Q: The starting design is an antibody Fv against a DUF4265 domain-containing protein from Enterococcus.

Target: MLRYENYKLLRVKISCAKLEKNIYRNIAFPMGIKNFEILKILQESIPESIILCYQEEKVIFVCDDIEKSMGRIEGLIDKYWIDGLEYVIEVNEKNKEYNPVLVICKYDTDKNELLKSMESIISSDKKIIIDELADCWMLKKEYCSILLS

Starting design: VH: DVQLQESGPSLVKPSQTLSLTCSVTGDSISFFPQSWIRKFPGNRLEYMGYVAYNGTTYYNPSLKSRISITRDTSKNQYYLDLNSVTTEDTATYYCANGGPKYWGQGTLVTVSA VL: DIVLTQSPATLSVTPGNSVSLSCRASQSLKYLLHWYQQKSHESPRLLIKYYLLRESGIPSRFRGRGRGTRFRLSINSVETEDFGMYFCQQDEFFPVTFGGGTKLEIK

Predicted structure:
């Protein structure tokens, strides 16, 4: 059974001296965590880079109720972050306005299960389109609890 | 809501420095990038540069030797200086924030003898 | 620099008809392409972000589509308030660049 939680996503522009160019890193975390707190964690994860700016988006985290271990910590990034995917979801209906919705989930989430879950809620005269938009880093759950407490 | 307002002269002579101020209300500029964008008479838009929230500046290479973007967080303002202007710098200047989502109303600056 | 080529330069339309505006990028973009509207004597207004997502308050008659180097803005049943300039913008590669614009005018 899938759950839906309110999350925030920052699209962070980063200066990387090794690449001699700017890159983007999307990060996602629960709505209640302050941006400056998460940016400190991001900076610890990328100590050789400079955070330049960010844009904020509201997103929905879709997750399974069953917690799975993500393995051991092997580096600065894996200490705080897990891999996630950002999807854009469109609902098409004749003569009805629907803005797309941004959804994030763990990297290994089955796209077909996500689609089936949404189709079970939506009437048969609507069509759901799910497209992958970008990858992201999601804050590990143990740190979410600490920062929200 | 974030609001931005440009201020400064509407007429500048060639070879002078164009100086503009952007006043921001509704949020502190210390957490958001601040940028300047200009629109030439032929409807061409040019992203001039920005100052990152940590103070680092990034300038369009076409303007690199002439442009300076600075800020004063205590006044919640940021500034554009463009040196050695010519008539080709005649444009409407916008300050902008948020990707940019928020734009000032724009100020027309004419460079003329 | 990434060049965004918009076509047509001018598009004349009778209100009630539908139009499609084109933006072609000189290199493939992932998703950081946006559309702005600018009416006379106004500042630009963000319409579409990430090639397809309408900004809050934007009417559903505006729709964005695209992938790779080819992006479109569609306006179903143009209203009199829609006339003005339309710009695409990319923020994937520095420096940020804008298209040359399409002027939507009354026929």
């Amino acid at each position: 059974m899938l759950r839906y939680e309110n999350y925030k996503l920052l699209r962070v522009k980063i200066s990387c001296a090794k690449l001699e160019k700017n890159i983007y890193r999307n990060i996602a975390f629960p709505m209640g965590i302050k941006n400056f707190e998460i940016l400190k964690i991001l900076q610890e994860s990328i100590p050789e880079s400079i955070i330049l700016c960010y844009q904020e988006e509201k997103v929905i985290f879709v997750c399974d109720d069953i917690e799975k271990s993500m393995g051991r910590i092997e580096g600065l990034i894996d200490k705080y972050w897990i891999d996630g995917l950002e999807y854009v979801i469109e609902v098409n209906e004749k003569n009805k306005e629907y803005n797309p919705v941004l959804v994030i989930c763990k990297y290994d989430t089955d796209k077909n299960e996500l689609l089936k879950s949404m189709e079970s809620i939506i009437s048969s005269d609507k069509k759901i389109i799910i497209d992958e938009l970008a990858d992201c880093w999601m804050l590990k759950k143990e740190y979410c609890s600490i920062l929200l407490s | 809501d974030v609001q931005l307002q440009e201020s400064g002269p509407s007429l500048v002579k060639p070879s002078q420095t164009l100086s503009l101020t952007c006043s921001v209300t509704g949020d502190s500029i210390s957490f958001f990038p601040q940028s300047w964008i200009r629109k030439f008479p032929g409807n061409r838009l040019e992203y001039m540069g920005y100052v990152a929230y940590n103070g680092t500046t990034y300038y369009n290479p076409s303007l690199k030797s002439r442009i300076s973007i600075t800020r004063d967080t205590s006044k919640n303002q940021y500034y554009l200086d463009l040196n050695s202007v010519t008539t080709e710098d005649t444009a409407t200047y916008y300050c902008a924030n948020g990707g940019p989502k928020y734009w000032g109303q724009g100020t027309l600056v004419t460079v003329s003898a | 620099d990434i060049v965004l080529t918009q076509s047509p330069a001018t598009l004349s339309v009778t209100p009630g008809n539908s139009v499609s505006l084109s933006c072609r990028a000189s290199q493939s973009l992932k998703y950081l392409l946006h559309w702005y509207q600018q009416k006379s004597h106004e500042s630009p207004r963000l319409l579409i972000k990430y090639y397809l997502l309408r900004e809050s308050g934007i009417p559903s008659r505006f729709r964005g589509r695209g992938r790779g180097t080819r992006f479109r803005l569609s306006i179903n049943s143009v209203e009199t308030e829609d006339f003005g300039m339309y710009f695409c913008q990319q923020d994937e590669f520095f420096p940020v660049t804008f298209g040359g614009g399409t002027k939507l005018e009354i026929k």

How does it sit?

A: Every structure and effect on binding here is computed rather than measured. Numbering runs sequentially along each chain.

Heavy-chain Tyr53 lies against target Ile51 and Leu52, with a backbone hydrogen bond to Leu52. Light-chain Tyr31 hydrogen-bonds to target Arg11 and Asn26 and rests on Leu133 and Ala134. Light-chain CDR-L2 reaches the target's Glu97 to Pro100 loop, while CDR-L3 meets target Lys13 and Tyr24.

Q: Do light-chain Y50F, Y51V and L52F weaken or strengthen binding?

A: They greatly weaken predicted binding, so the starting design remains the current lead. Phenylalanine lacks the hydroxyl that lets light-chain Tyr50 bond to target Arg11 and Glu57, and the other edits alter residues touching target Leu133 and Val88. The variant cannot be placed reliably, so its contacts are unknown.

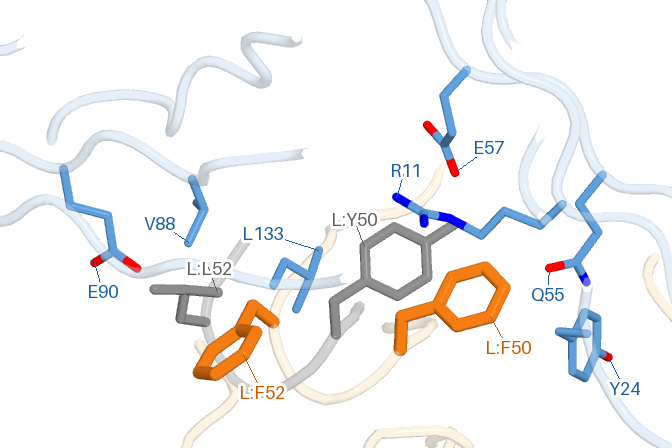
Light-chain Y50F and L52F near target Arg11, Glu57 and Val88, with old side chains gray, new ones orange and target residues blue. In every panel, a dashed line is a polar contact in that particular model; the text counts only contacts that most of the models share.

Q: Should I prioritize heavy-chain N54G with light-chain F94D?

A: Yes, predicted binding rises, and this becomes the current lead. Light-chain Phe94 has no lasting contact, whereas Asp94 forms a salt bridge with target Lys13 and a hydrogen bond to Asn22. That charge match plausibly helps, though heavy-chain Gly54, itself without a stable contact, may contribute.

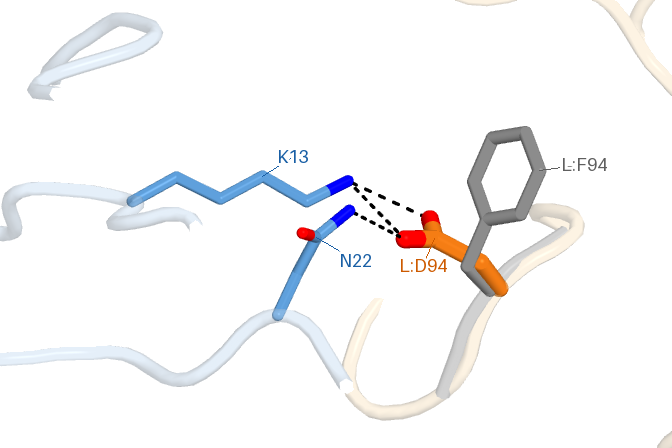
Light-chain F94D beside target Lys13 and Asn22.

Q: After light-chain E55V and D91I, is binding more or less avid?

A: Apparently neither; predicted binding looks unchanged, and the current lead stays. Light-chain position 55 makes no consistent contact either way. Light-chain Asp91 now only grazes target Tyr24, and isoleucine merely brushes Tyr24 and Gln55.

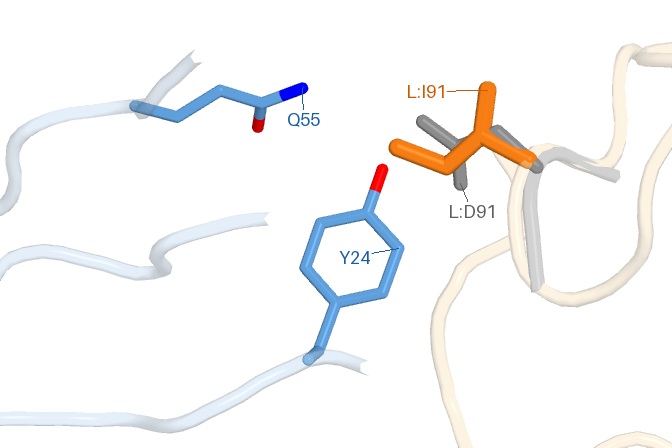
Light-chain D91I beside target Tyr24 and Gln55.

Q: A variant with heavy-chain F31L and light-chain R54Y binds about as well as the current lead. True or false?

A: False; it is predicted to bind worse and is set aside. Light-chain Arg54 hydrogen-bonds to the backbone of target Glu97 and Tyr98 and, through its own backbone, to Asn99. Tyrosine just leans on target Pro100, probably a poor trade. Heavy-chain position 31 skims target Tyr54 either way.

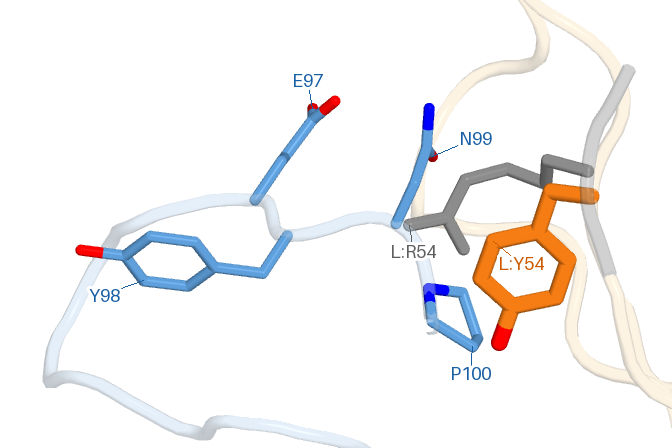
Light-chain R54Y at the target loop from Glu97 to Pro100.

Q: Tell me if light-chain Y31M, L53M and R54K compromise binding.

A: Yes, severely in the prediction, so none is kept. Light-chain Met31 still touches target Arg11 and Leu133 but loses tyrosine's hydrogen bonds. Light-chain Lys54 drops the bonds to target Glu97 and Tyr98. Since light-chain Met53 preserves contact with target Pro100 and Leu102, the missing polar contacts seem the likelier cause.

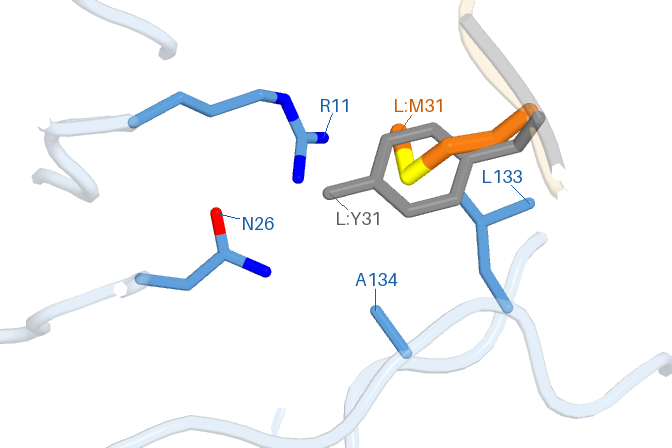
Light-chain Y31M among target Arg11, Asn26, Leu133 and Ala134.

Q: Do heavy-chain Y53K and light-chain Y31K strengthen or weaken binding?

A: They sharply weaken modelled binding, and the current lead stands. Heavy-chain Tyr53 has only glancing contacts in this lead, while light-chain Tyr31 is closely engaged. A lysine replacing it might be repelled by target Arg11, but there is no trustworthy pose to confirm that.

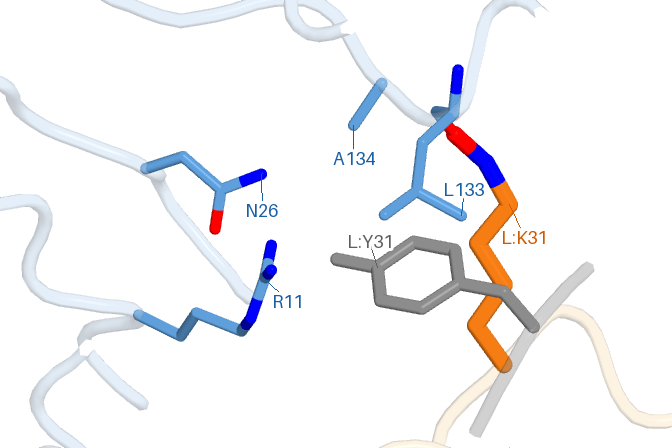
Light-chain Y31K with target Arg11, Asn26, Leu133 and Ala134.

Q: Is a variant with heavy-chain Y58H and light-chain D91I and E92L worth prioritizing?

A: Yes, computed binding improves, making it the current lead. Light-chain Ile91 and Leu92 both settle against target Tyr24, and the Ile91 backbone bonds to target Lys13 and Tyr24. Heavy-chain His58 gains contact with target Leu52, although light-chain Tyr50 loses its hydrogen bonds. Nonpolar side chains may suit the target's Tyr24 ring better than acids do. Still, D91I brings no gain alongside E55V, so context seems to matter.

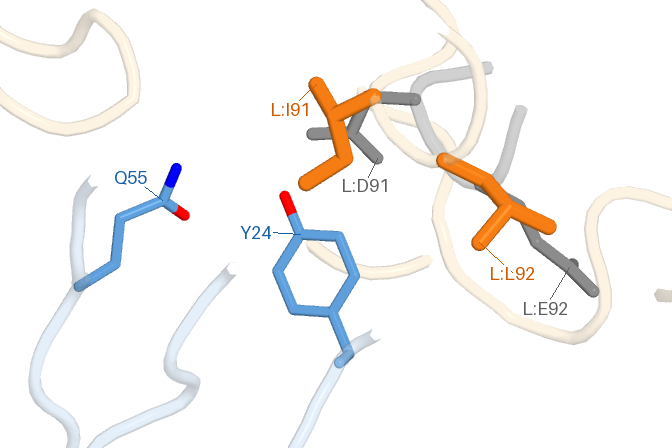
Light-chain D91I and E92L near target Tyr24 and Gln55.

Q: With heavy-chain Y53L and light-chain K49I and R54K, is the target held more or less avidly?

A: Far less avidly, the prediction suggests, so the edits are dropped. Heavy-chain Leu53 keeps the backbone bond to target Leu52 but lacks the contacts tyrosine now makes with target Leu39 and Ile51. Light-chain Ile49 forfeits a salt bridge with target Glu57, and light-chain Lys54 touches target Asn99 without the hydrogen bond. Any of these could matter.

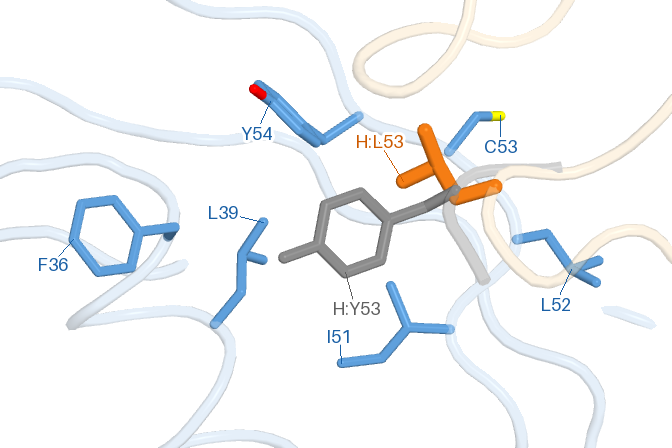
Heavy-chain Y53L near target Phe36, Leu39 and Ile51 through Tyr54.

Q: True or false: light-chain Y31R and I91M leave binding about equal to the current lead's?

A: False; expected binding is much worse, and neither is kept. Light-chain Arg31 bonds to the backbone of target Glu132 and Leu133 but gives up Asn26, Arg11 and Ala134. Light-chain Met91 loses packing against target Tyr24 and the backbone bond to Lys13. The new bonds apparently cannot compensate.

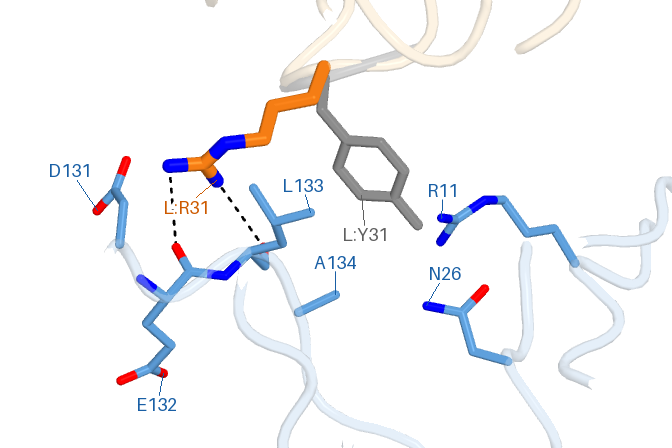
Light-chain Y31R near target Arg11, Asn26, Glu132 and Leu133.

Q: Do light-chain L52T and L92Y compromise binding?

A: Yes, predicted binding falls, so the current lead holds. Light-chain Leu52 rests on target Val88 and Pro100, which the shorter threonine hardly reaches. Light-chain Tyr92 fails to keep leucine's contact with target Tyr24. Lost nonpolar packing at both sites is a reasonable explanation.

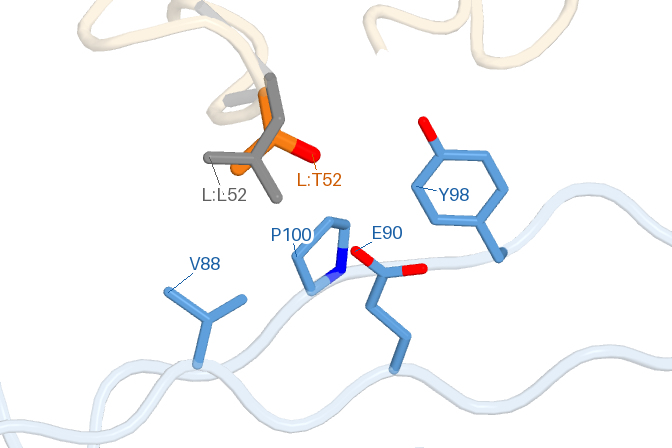
Light-chain L52T near target Val88, Glu90 and Pro100.

Q: Do heavy-chain K101F and light-chain L52K and L53I weaken or strengthen binding?

A: They strengthen it in the prediction, and this variant becomes the current lead. Light-chain Lys52 exchanges leucine's contacts for a salt bridge with target Asp131, while light-chain Ile53 takes over target Val88 and retains Leu102. Heavy-chain Phe101 lies against target Gln55, where lysine has no stable contact. Gaining a charge pair while keeping Val88 covered may help, but no edit is tested alone.

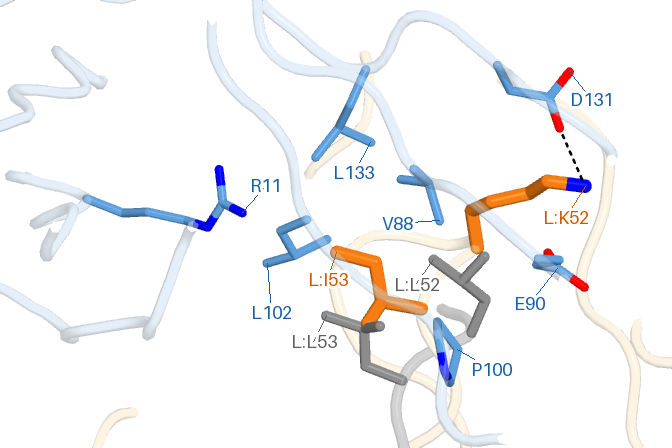
Light-chain L53I and L52K with target Val88, Leu102 and Asp131.

Q: Should heavy-chain Y50L with light-chain Y31I and R54Y get priority?

A: No, pass it over; modelled binding falls steeply. Heavy-chain Tyr50 is peripheral, but light-chain Tyr31 bonds to target Asn26, and light-chain Arg54 now forms a salt bridge with target Glu90. Their replacements lack that chemistry, though no dependable pose emerges to show the consequences.

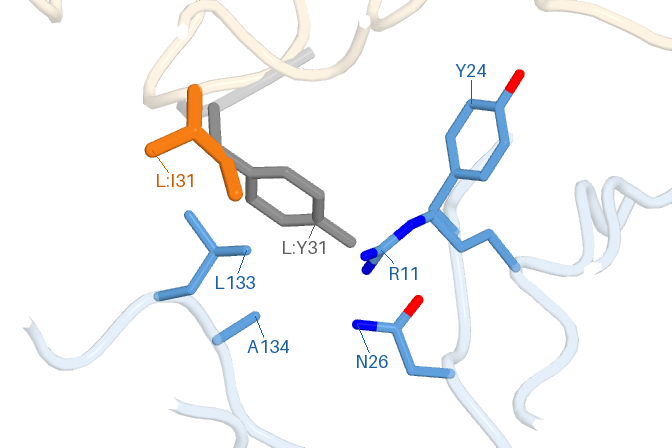
Light-chain Y31I with target Asn26, Leu133 and Ala134.

Q: After light-chain K49N, R54E and D94E, is binding more or less avid?

A: Much less avid, as computed, so the current lead stays. The binder adopts a different pose. Light-chain Glu94 preserves the contacts with target Lys13 and Asn22, but light-chain Asn49 trades the salt bridge with target Glu57 for a hydrogen bond. Light-chain Glu54 disengages, perhaps repelled by target Glu90 and Glu97.

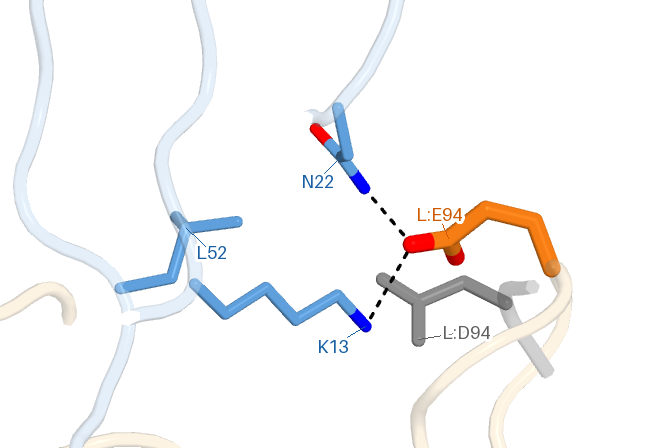
Light-chain D94E beside target Lys13, Asn22 and Leu52.

Q: A variant with heavy-chain Y53G and G98Q plus light-chain D94Y roughly matches the current lead. True or false?

A: False; it is predicted to bind far worse and is discarded. Heavy-chain Gly53 loses all of tyrosine's contacts, and heavy-chain Gln98 lacks glycine's backbone bond to target Gln55. Light-chain Tyr94 rests on target Lys21 instead of bonding to Lys13 and Asn22. The damage may be shared among them.

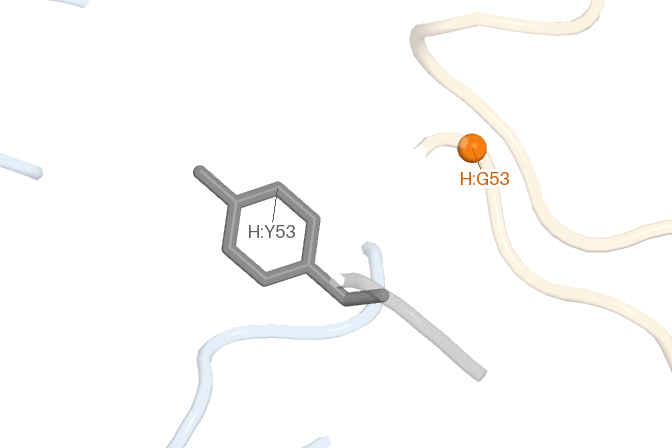
Heavy-chain Y53G, with the old binder laid onto the new pose and no target residue close enough to draw.

Q: Tell me whether heavy-chain Y50L with light-chain K52N and I53V compromises binding.

A: Yes, predicted binding drops, and the current lead remains. Light-chain Asn52 loses the salt bridge with target Asp131, and light-chain Val53 swaps target Val88 for Leu133. Heavy-chain position 50 stays marginal, but heavy-chain Gly98 loses its bond to target Gln55. The missing charge pair plausibly contributes.

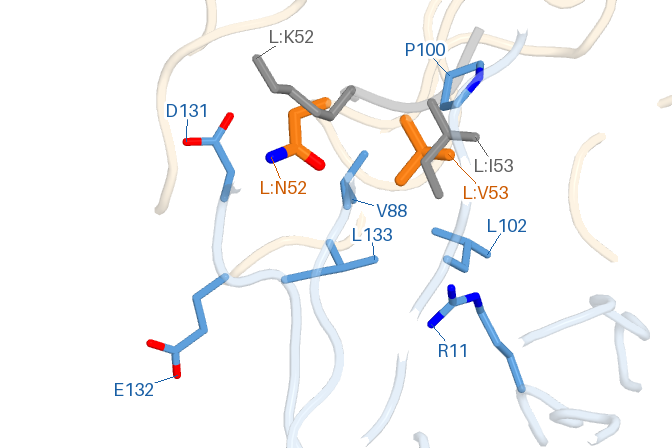
Light-chain I53V and K52N near target Val88, Leu102, Asp131 and Leu133.

Q: Which design comes out best overall?

A: The one carrying heavy-chain N54G, Y58H and K101F with light-chain L52K, L53I, D91I, E92L and F94D. It is predicted to bind far better than the start, with a confidently modelled interface.

Final design: VH: DVQLQESGPSLVKPSQTLSLTCSVTGDSISFFPQSWIRKFPGNRLEYMGYVAYGGTTHYNPSLKSRISITRDTSKNQYYLDLNSVTTEDTATYYCANGGPFYWGQGTLVTVSA VL: DIVLTQSPATLSVTPGNSVSLSCRASQSLKYLLHWYQQKSHESPRLLIKYYKIRESGIPSRFRGRGRGTRFRLSINSVETEDFGMYFCQQILFDPVTFGGGTKLEIK

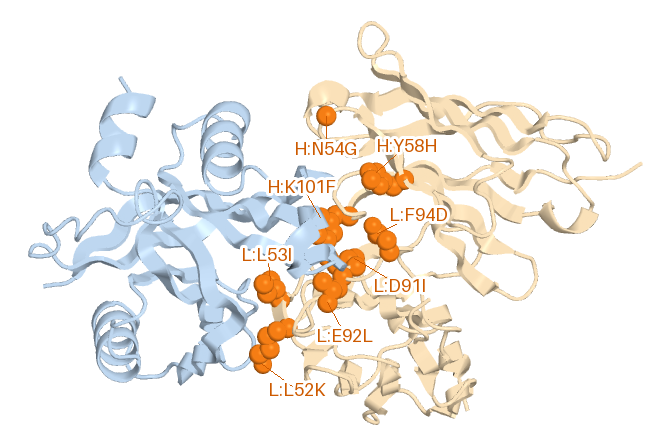
The whole final complex, with the target pale blue, the binder pale orange and side chains that differ from the start as orange spheres.

Q: What does this target want from a binder?

A: Because the edits come in groups, each preference is an inference. The predictions favor tyrosine at light-chain 31, bonding to target Asn26 while covering Leu133 and Ala134, and at heavy-chain 53, against target Leu39, Ile51 and Tyr54.

They also favor complementary charges: light-chain Lys49, Lys52 and Arg54 opposite target Glu57, Asp131 and Glu90, respectively, and light-chain Asp94 opposite target Lys13. Nonpolar side chains suit light-chain Ile53 over target Val88 and Leu102, and light-chain Ile91 against target Tyr24. Heavy-chain Gly98 and Phe101 engage target Gln55 through a backbone bond and packing.

The predictions argue against replacing either of those tyrosines or light-chain Arg54, even with lysine, since every variant doing so fares worse. They also discourage removing the charge at light-chain 49 or 94, or putting a short, neutral side chain at light-chain 52.